Mutations in a minibinder against a Lactobacillaceae STAS-like domain

The target is a STAS-like domain-containing protein from Lactobacillaceae.

Target sequence: MKKIELSFDSSLRGLVGFSYGKENFKEQVENQVNSNFDEEIEIIFPDNITRIASSFTQGFFNKLISTYGYYDVIKHVTVKTQSDGLTRRVFKGLE

Starting minibinder sequence: SDMEKYMAITKDLLSKGVPAFDIAEKIMPMMIAAGLSKDEAYKIQDEAIKWLHKQGKKDIGPVNQ

Computed backbone of the complex, before any changes:
Amino acid sequence: MKKIELSFDSSLRGLVGFSYGKENFKEQVENQVNSNFDEEIEIIFPDNITRIASSFTQGFFNKLISTYGYYDVIKHVTVKTQSDGLTRRVFKGLE
Amino acid sequence: SDMEKYMAITKDLLSKGVPAFDIAEKIMPMMIAAGLSKDEAYKIQDEAIKWLHKQGKKDIGPVNQ
């Protein structure tokens, strides 16, 4: 399993916006995912992030889902946040 | 225009004390219910977020695109 720790300004509390999600995936994740997508990855959000909107989630995972399909993404990707509740809301935002 | 409509709603909600994160989230279902595509709605939401940042609501991303 590959762990990818996301970095955001320490003053940020909420992540929202489709374009912002896409930008963060491109800048922080895209070059760390191998081209055959057969390795499990864990995306780690820092503890200062307490809210993540579905728009951010949709933008962030857009490239992976469009490339590999929804089911392959949820099989190979786990998300860690400051709470189990927030983690569940991230995955609900993809549905 | 749809952009003008939802920017006006954004300004109104901020004037009523709604937190910026909640404003950005609230306008999405309104736009979808009004028949806008997801692509159109996300573009308008991005512009609302930019405006909210100019009003000092920087605890949400992004600062610029």

All complex structures here are predictions, and every effect on binding is computed from their interfaces rather than measured.

Candidate 1 makes F21H and D22S in helix 2 of the starting design, the first baseline. Binder F21 lies against target G14, V16, R51, I52 and A53, while D22 forms a salt bridge with target R51. The candidate ranks far worse. No reliable bound arrangement emerges. A smaller, more polar ring and the loss of a negative charge could each weaken the hold on these target loops.

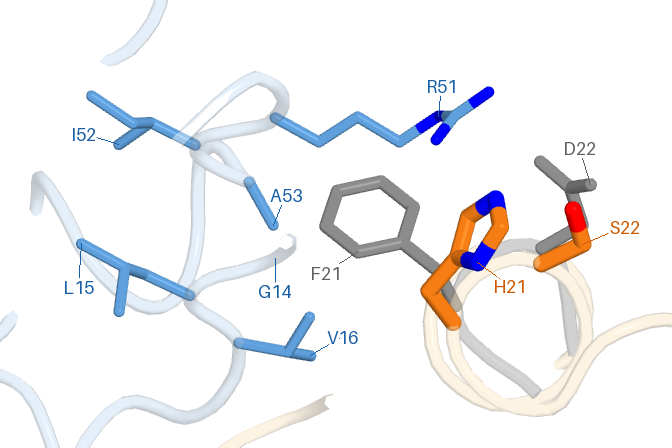
F21H and D22S near target G14, V16, R51 and A53, with old side chains in gray, new ones in orange and target residues in blue. Each close-up shows one of several predicted models, with close polar atoms joined by dashes; some don't hold up in repeat predictions, and the text doesn't count them.

Candidate 2 carries F21Y alone, adding a hydroxyl to the ring that sits among target G14, V16, R51, I52 and A53. It comes out ahead in the prediction and becomes the baseline. Y21 keeps this packing, except with I52, and hydrogen bonds to the backbone of target A53. Elsewhere, binder D46 settles against target S19, and binder G61 loses a backbone bond to target G14. Tyrosine probably helps by preserving the aromatic surface while satisfying a polar backbone group.

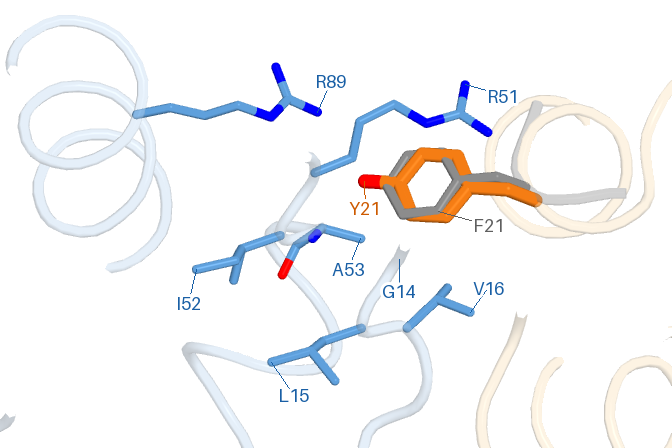
F21Y with target G14, V16, R51, I52 and A53.

Candidate 3 combines Y42F in helix 3 with K58A in the binder's C-terminal loop. Y42 rests on target F18 and S55, and K58 only grazes target S11 and L12. The pair is predicted to be deleterious. F42 retains the packing and also reaches target Q58, while A58 has no lasting contact. These contacts do not explain the decline, which could come from either mutation.

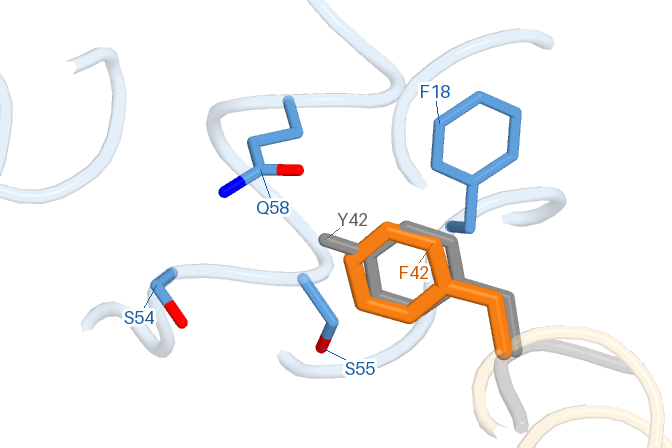
Y42F beside target F18, S55 and Q58.

Candidate 4 changes the end of the binder with N64G and Q65Y. Both original residues brush target E23. By the score, the result is inferior. G64 loses touch with the target, and Y65 only skims target Y20 and E23. The new ring apparently finds little to pack against, and glycine may loosen the tail.

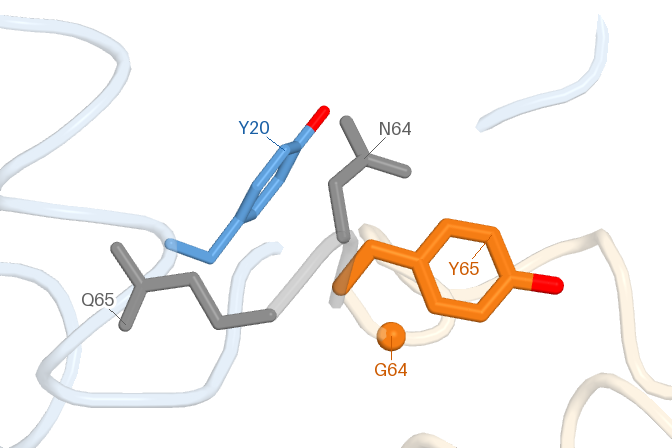
Q65Y and N64G near target Y20, with the old binder laid onto the new pose.

Candidate 5 introduces E25R in helix 2 and D59S in the loop. E25 contacts target A53 and forms a salt bridge with target R89, while D59 makes backbone hydrogen bonds to the backbone of target R13 and G14. The candidate comes out far behind in the prediction. Neither new residue holds a contact, and the binder shifts, costing Y21 its bond to target A53. Arginine is plausibly repelled by the target's arginines, and the aspartate may have helped shape the loop for backbone pairing.

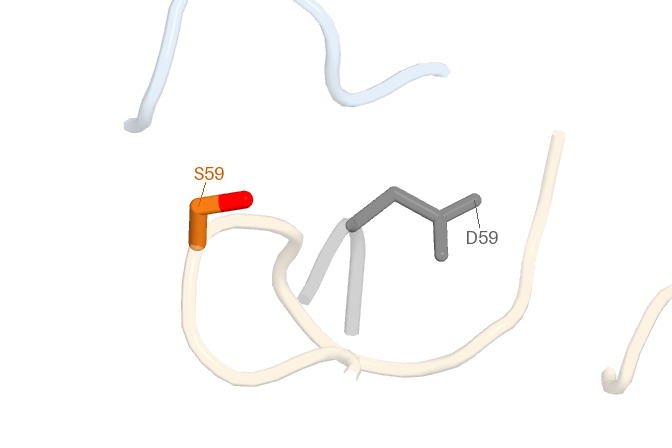
D59S, with the old binder laid onto the new pose and no target residue close enough to draw.

Candidate 6 places P62E and N64S in the binder's tail, where P62 leans on target Y20 and N64 barely reaches target E23. This version ranks better, and both mutations enter the baseline. E62 only brushes target Y20 and E23, but S64 hydrogen bonds to E23 through both backbone and side chain. Binder V63 now packs against target S19, Y20 and E23. Removing the proline may let the tail settle where serine can meet the carboxylate, though the two contributions cannot be separated.

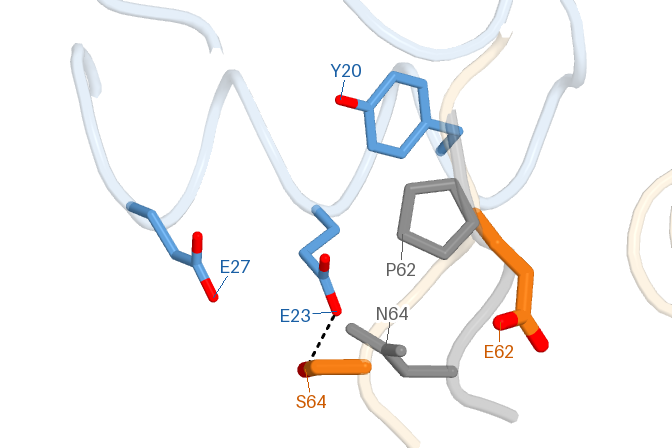
N64S and P62E with target Y20, E23 and E27.

Candidate 7 pairs the reversion Y21F with Q45D in helix 3. Y21 provides ring packing and the bond to the target A53 backbone, and Q45 hydrogen bonds to target S55. The prediction is strongly deleterious. F21 still packs but lacks the hydroxyl, and D45 makes only glancing contact with target G17 and S55. Aspartate is shorter and, unlike glutamine, has no side-chain donor, so it may be unable to reproduce the bond.

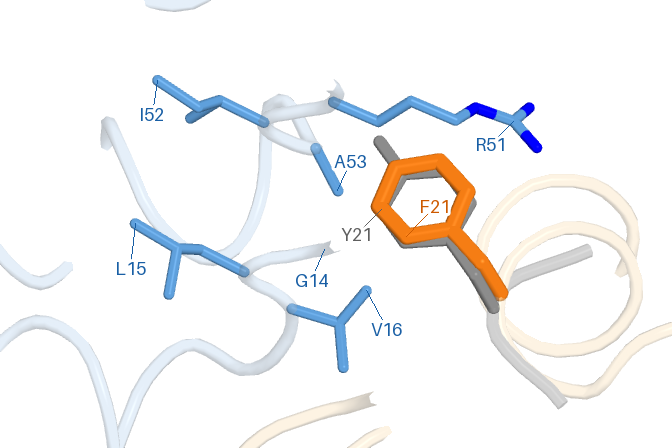
Y21F among target G14, V16, R51, I52 and A53.

Candidate 8 combines Q45D with I60F, altering the partner of target S55 and a loop residue that rests on target V16. It ranks far worse. D45 again misses the hydrogen bond, while F60 covers target G14 as well as V16. Binder G61 regains its backbone bond to target G14, and V63 slips off target E23. Two large declines now share Q45D, which makes it the likelier cause.

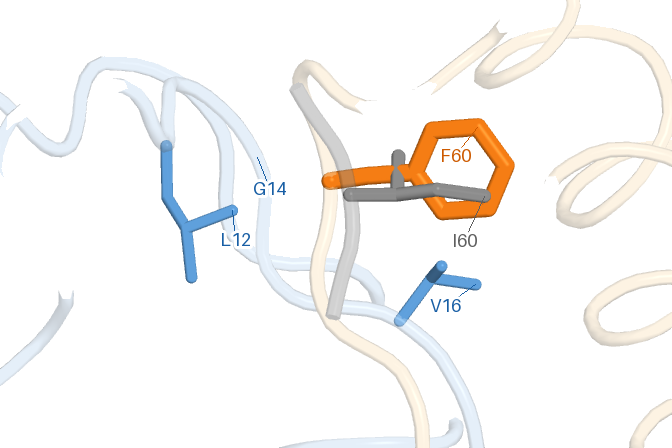
I60F next to target L12, G14 and V16.

Candidate 9 puts Y21F and I60F together. Both existing residues touch target V16, and Y21 also bonds to the target A53 backbone. The combination falls behind in the prediction. Both phenylalanines pack on target G14 and V16, and F21 adds target L15, but the hydroxyl's bond is gone. The added nonpolar contact may not make up for it.

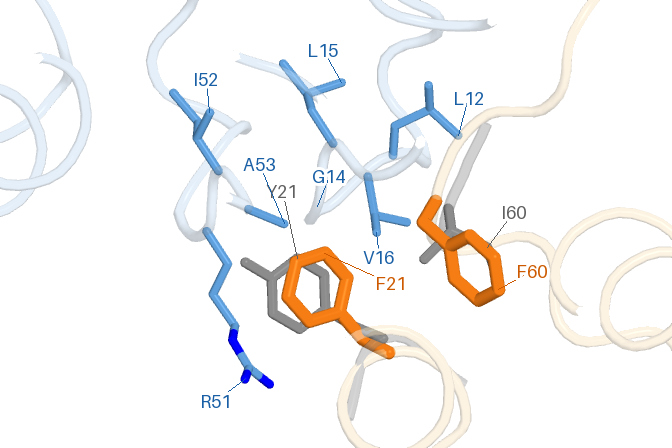
Y21F and I60F around target G14, L15, V16 and A53.

Candidate 10 tests I49T, at a helix 3 position that packs against target V16. It is far inferior by the score. T49 touches target V16 and G17, but the binder moves. Its E25 loses the salt bridge it makes with target R51 in this baseline, Y42 leaves target F18, and D59 loses its backbone bond to target R13. A smaller, polar side chain probably supports V16 poorly, with consequences across the interface.

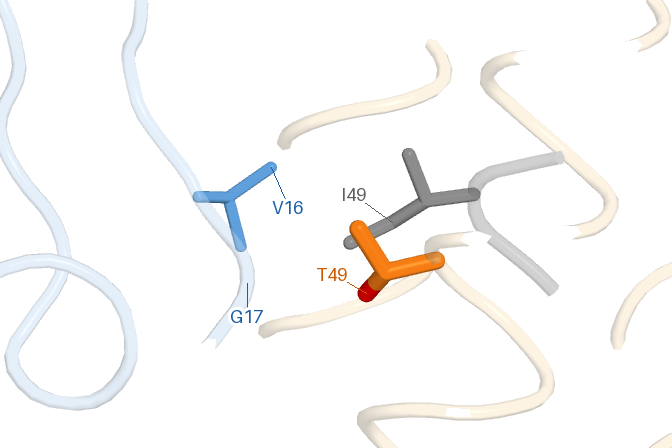
I49T beside target V16 and G17.

Candidate 11 makes Y21F and M28E in helix 2. Y21 sits on the target loops and bonds to target A53, whereas M28 has no steady target contact. The candidate ranks worse. E28 finds no partner, and F21 lacks the hydrogen bond. In a shifted pose, binder A24 and I49 leave target V16, and E25 trades target R51 for R89. Besides the hydroxyl's loss, a charge at 28 might disturb the binder's own helix packing.

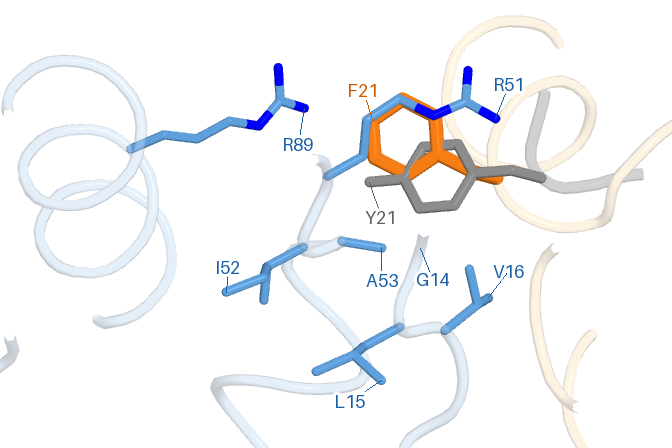
Y21F with target G14, V16, R51, A53 and R89.

Candidate 12 joins Y21F to E62H, changing the ring bonded to target A53 and a tail residue that grazes target Y20 and E23. The pair is predicted to be about neutral, and the baseline stays. F21 keeps the packing without the bond, and H62 is as peripheral as the glutamate. Either the hydroxyl matters less in this setting or histidine offsets its loss.

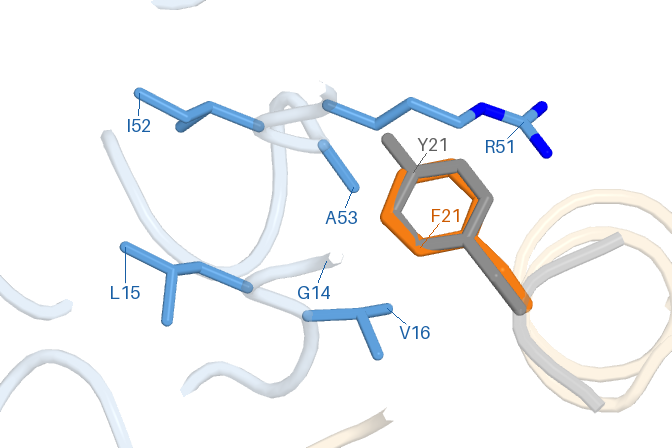
Y21F against target G14, V16, R51, I52 and A53.

Candidate 13 carries E62K and V63I. In the baseline, E62 lightly touches target Y20 and E23, and V63 nestles against target S19, Y20 and E23. The mutations are predicted to be deleterious. K62 forms no salt bridge with target E23 despite its opposite charge, and I63 keeps S19 and Y20 but loses E23. The bulkier residue may fit less snugly, although the charge reversal could also be responsible.

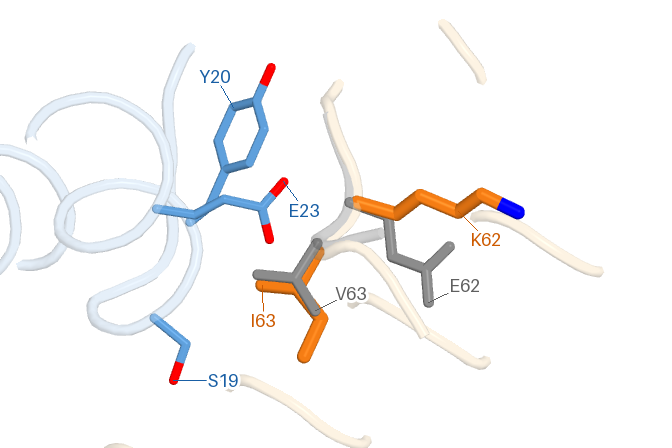
V63I and E62K near target S19, Y20 and E23.

Candidate 14 brings D22N and A24I into helix 2, where D22 pairs with target R51 and A24 touches target V16. It ranks far worse. The prediction cannot place the binder with confidence. Asparagine keeps roughly the shape of aspartate but not its charge, suggesting that the salt bridge matters. Isoleucine, branched close to the backbone, might also sit awkwardly in the helix.

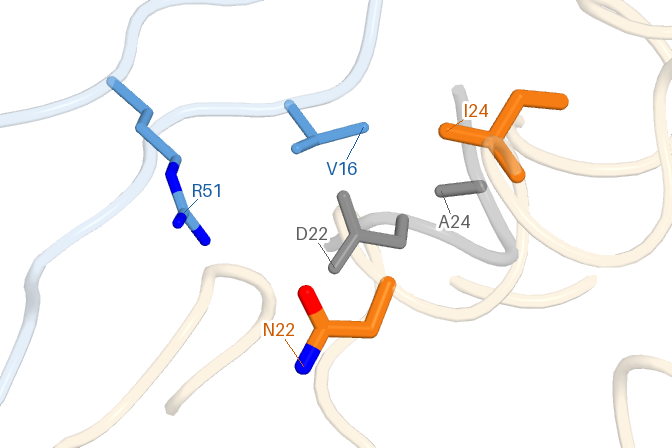
D22N and A24I with target V16 and R51.

Candidate 15 applies D22T and E25K to the two helix 2 acids that form salt bridges with target R51. The result is far inferior by the score. Again there is no dependable pose. Removing both negative charges and adding a positive one probably turns attraction to R51 into repulsion.

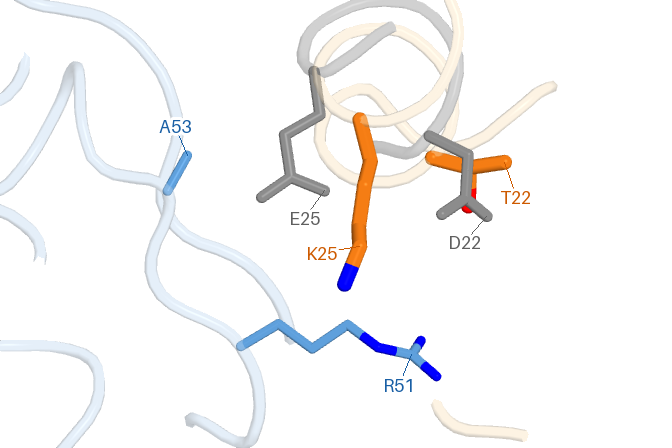
E25K and D22T beside target R51 and A53.

Candidate 16 enlarges two binder residues that touch target V16, with A24L in helix 2 and I60F in the loop. It comes out ahead in the prediction, and both mutations are carried forward. L24 packs on V16, while F60 spans target G14 and V16 and hydrogen bonds through its backbone to target R51. Binder E25 gives up its salt bridge with R51. Fuller nonpolar packing around V16 is the likely benefit. I60F also appears in candidates 8 and 9, which rank worse, so its value may depend on its companions, and neither mutation can be credited alone.

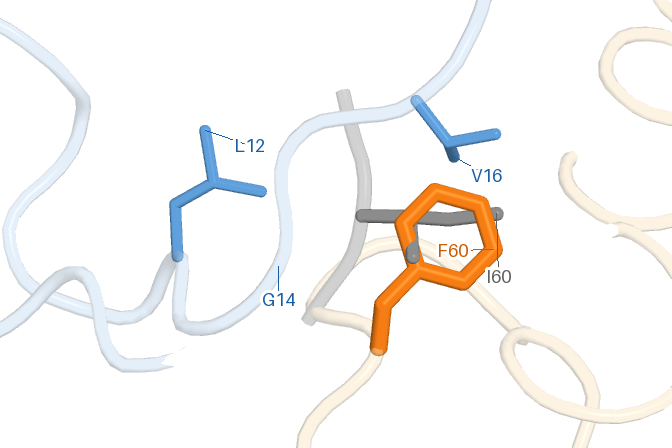
I60F with target L12, G14 and V16.

Candidate 17 alters the loop with D59S and F60L. D59 pairs with the backbone of target R13 and G14, and F60 contacts target G14, V16 and R51. The candidate lands far behind in the prediction. S59 detaches, and L60 only skims target L12 and G14. As in candidate 5, serine accompanies the loss of backbone pairing, so the aspartate side chain may hold the loop in position. The smaller leucine could add to the loss.

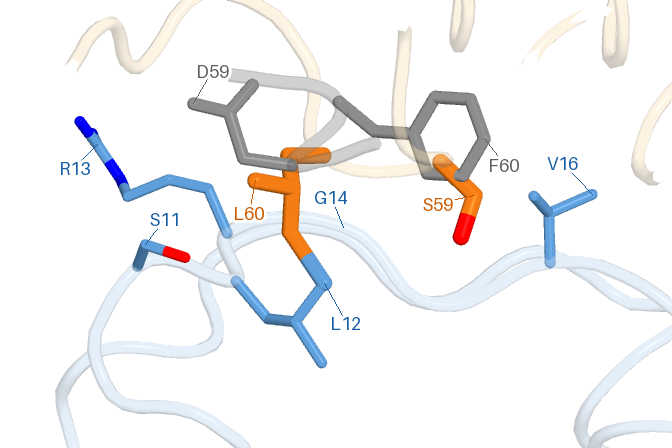
F60L and D59S near target L12, R13, G14 and V16.

Candidate 18 tries Q45Y alone, replacing the helix 3 residue that hydrogen bonds to target S55. It is predicted to be strongly deleterious. No convincing complex forms. The rigid ring is probably too bulky here, and together with the Q45D results this suggests a need for glutamine's reach and amide group.

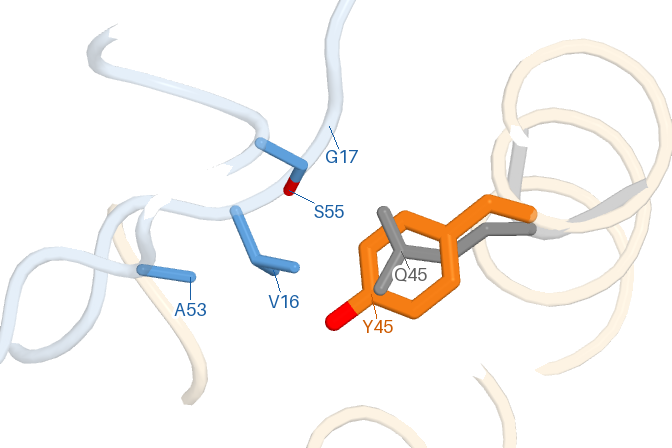
Q45Y near target V16, G17, A53 and S55, with the variant laid onto the earlier design's pose.

Candidate 19 makes D46E, lengthening the helix 3 acid that hydrogen bonds to target S19. It ranks far worse. E46 packs on S19 and bonds to both its side chain and backbone, while binder Y21 loses contact with target V16. The richer local contacts do not explain so large a drop, though the extra length may nudge the binder out of its best fit.

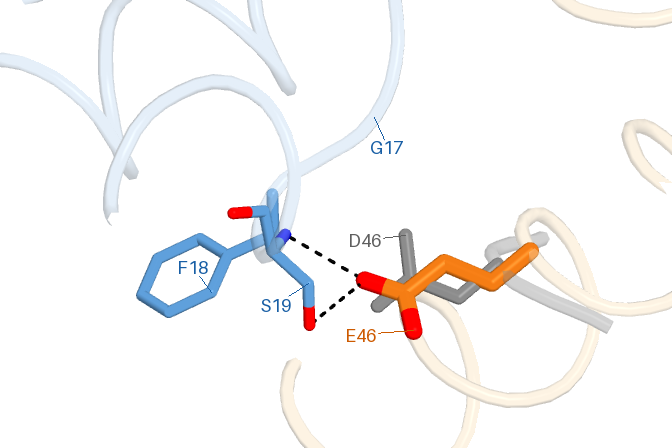
D46E with target G17, F18 and S19.

The best design overall is candidate 16, which carries F21Y, A24L, I60F, P62E and N64S. It ranks far better than the start and has a confidently predicted interface.

Final sequence: SDMEKYMAITKDLLSKGVPAYDILEKIMPMMIAAGLSKDEAYKIQDEAIKWLHKQGKKDFGEVSQ

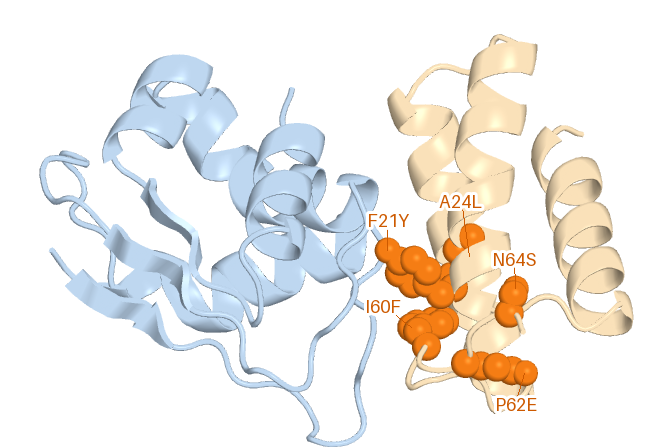
The whole final complex, with the target in pale blue, the binder in pale orange and side chains that differ from the start as orange spheres.

The predictions favor a nonpolar cluster around target V16, supplied by binder Y21, L24, I49 and F60. Position 21 suits an aromatic ring, preferably tyrosine for its bond to the target A53 backbone, although phenylalanine is tolerated alongside E62H. Position 49 favors isoleucine over the smaller, polar threonine. Binder Y42 adds packing against target F18, S55 and Q58.

Around this cluster, the predictions favor specific polar partners: glutamine at 45 for target S55, the short aspartate at 46 for target S19, and aspartate at 59, whose backbone pairs with target R13 and G14. Helix 2 does best with acids at 22 and 25 near target R51. Every candidate replacing D22 loses a reliable pose, though each also carries a second mutation. The tail is less settled. E62 and S64 help as a pair, but in the final complex the backbone of E62 bonds to target R51, and the bonds from S64 to target E23 are no longer evident.

The changes to avoid, on these predictions, are removing or reversing the negative charge of those helix 2 acids, putting serine at 59, weakening the packing at 49, and changing the size of Q45 or D46, even by a substitution as conservative as D46E.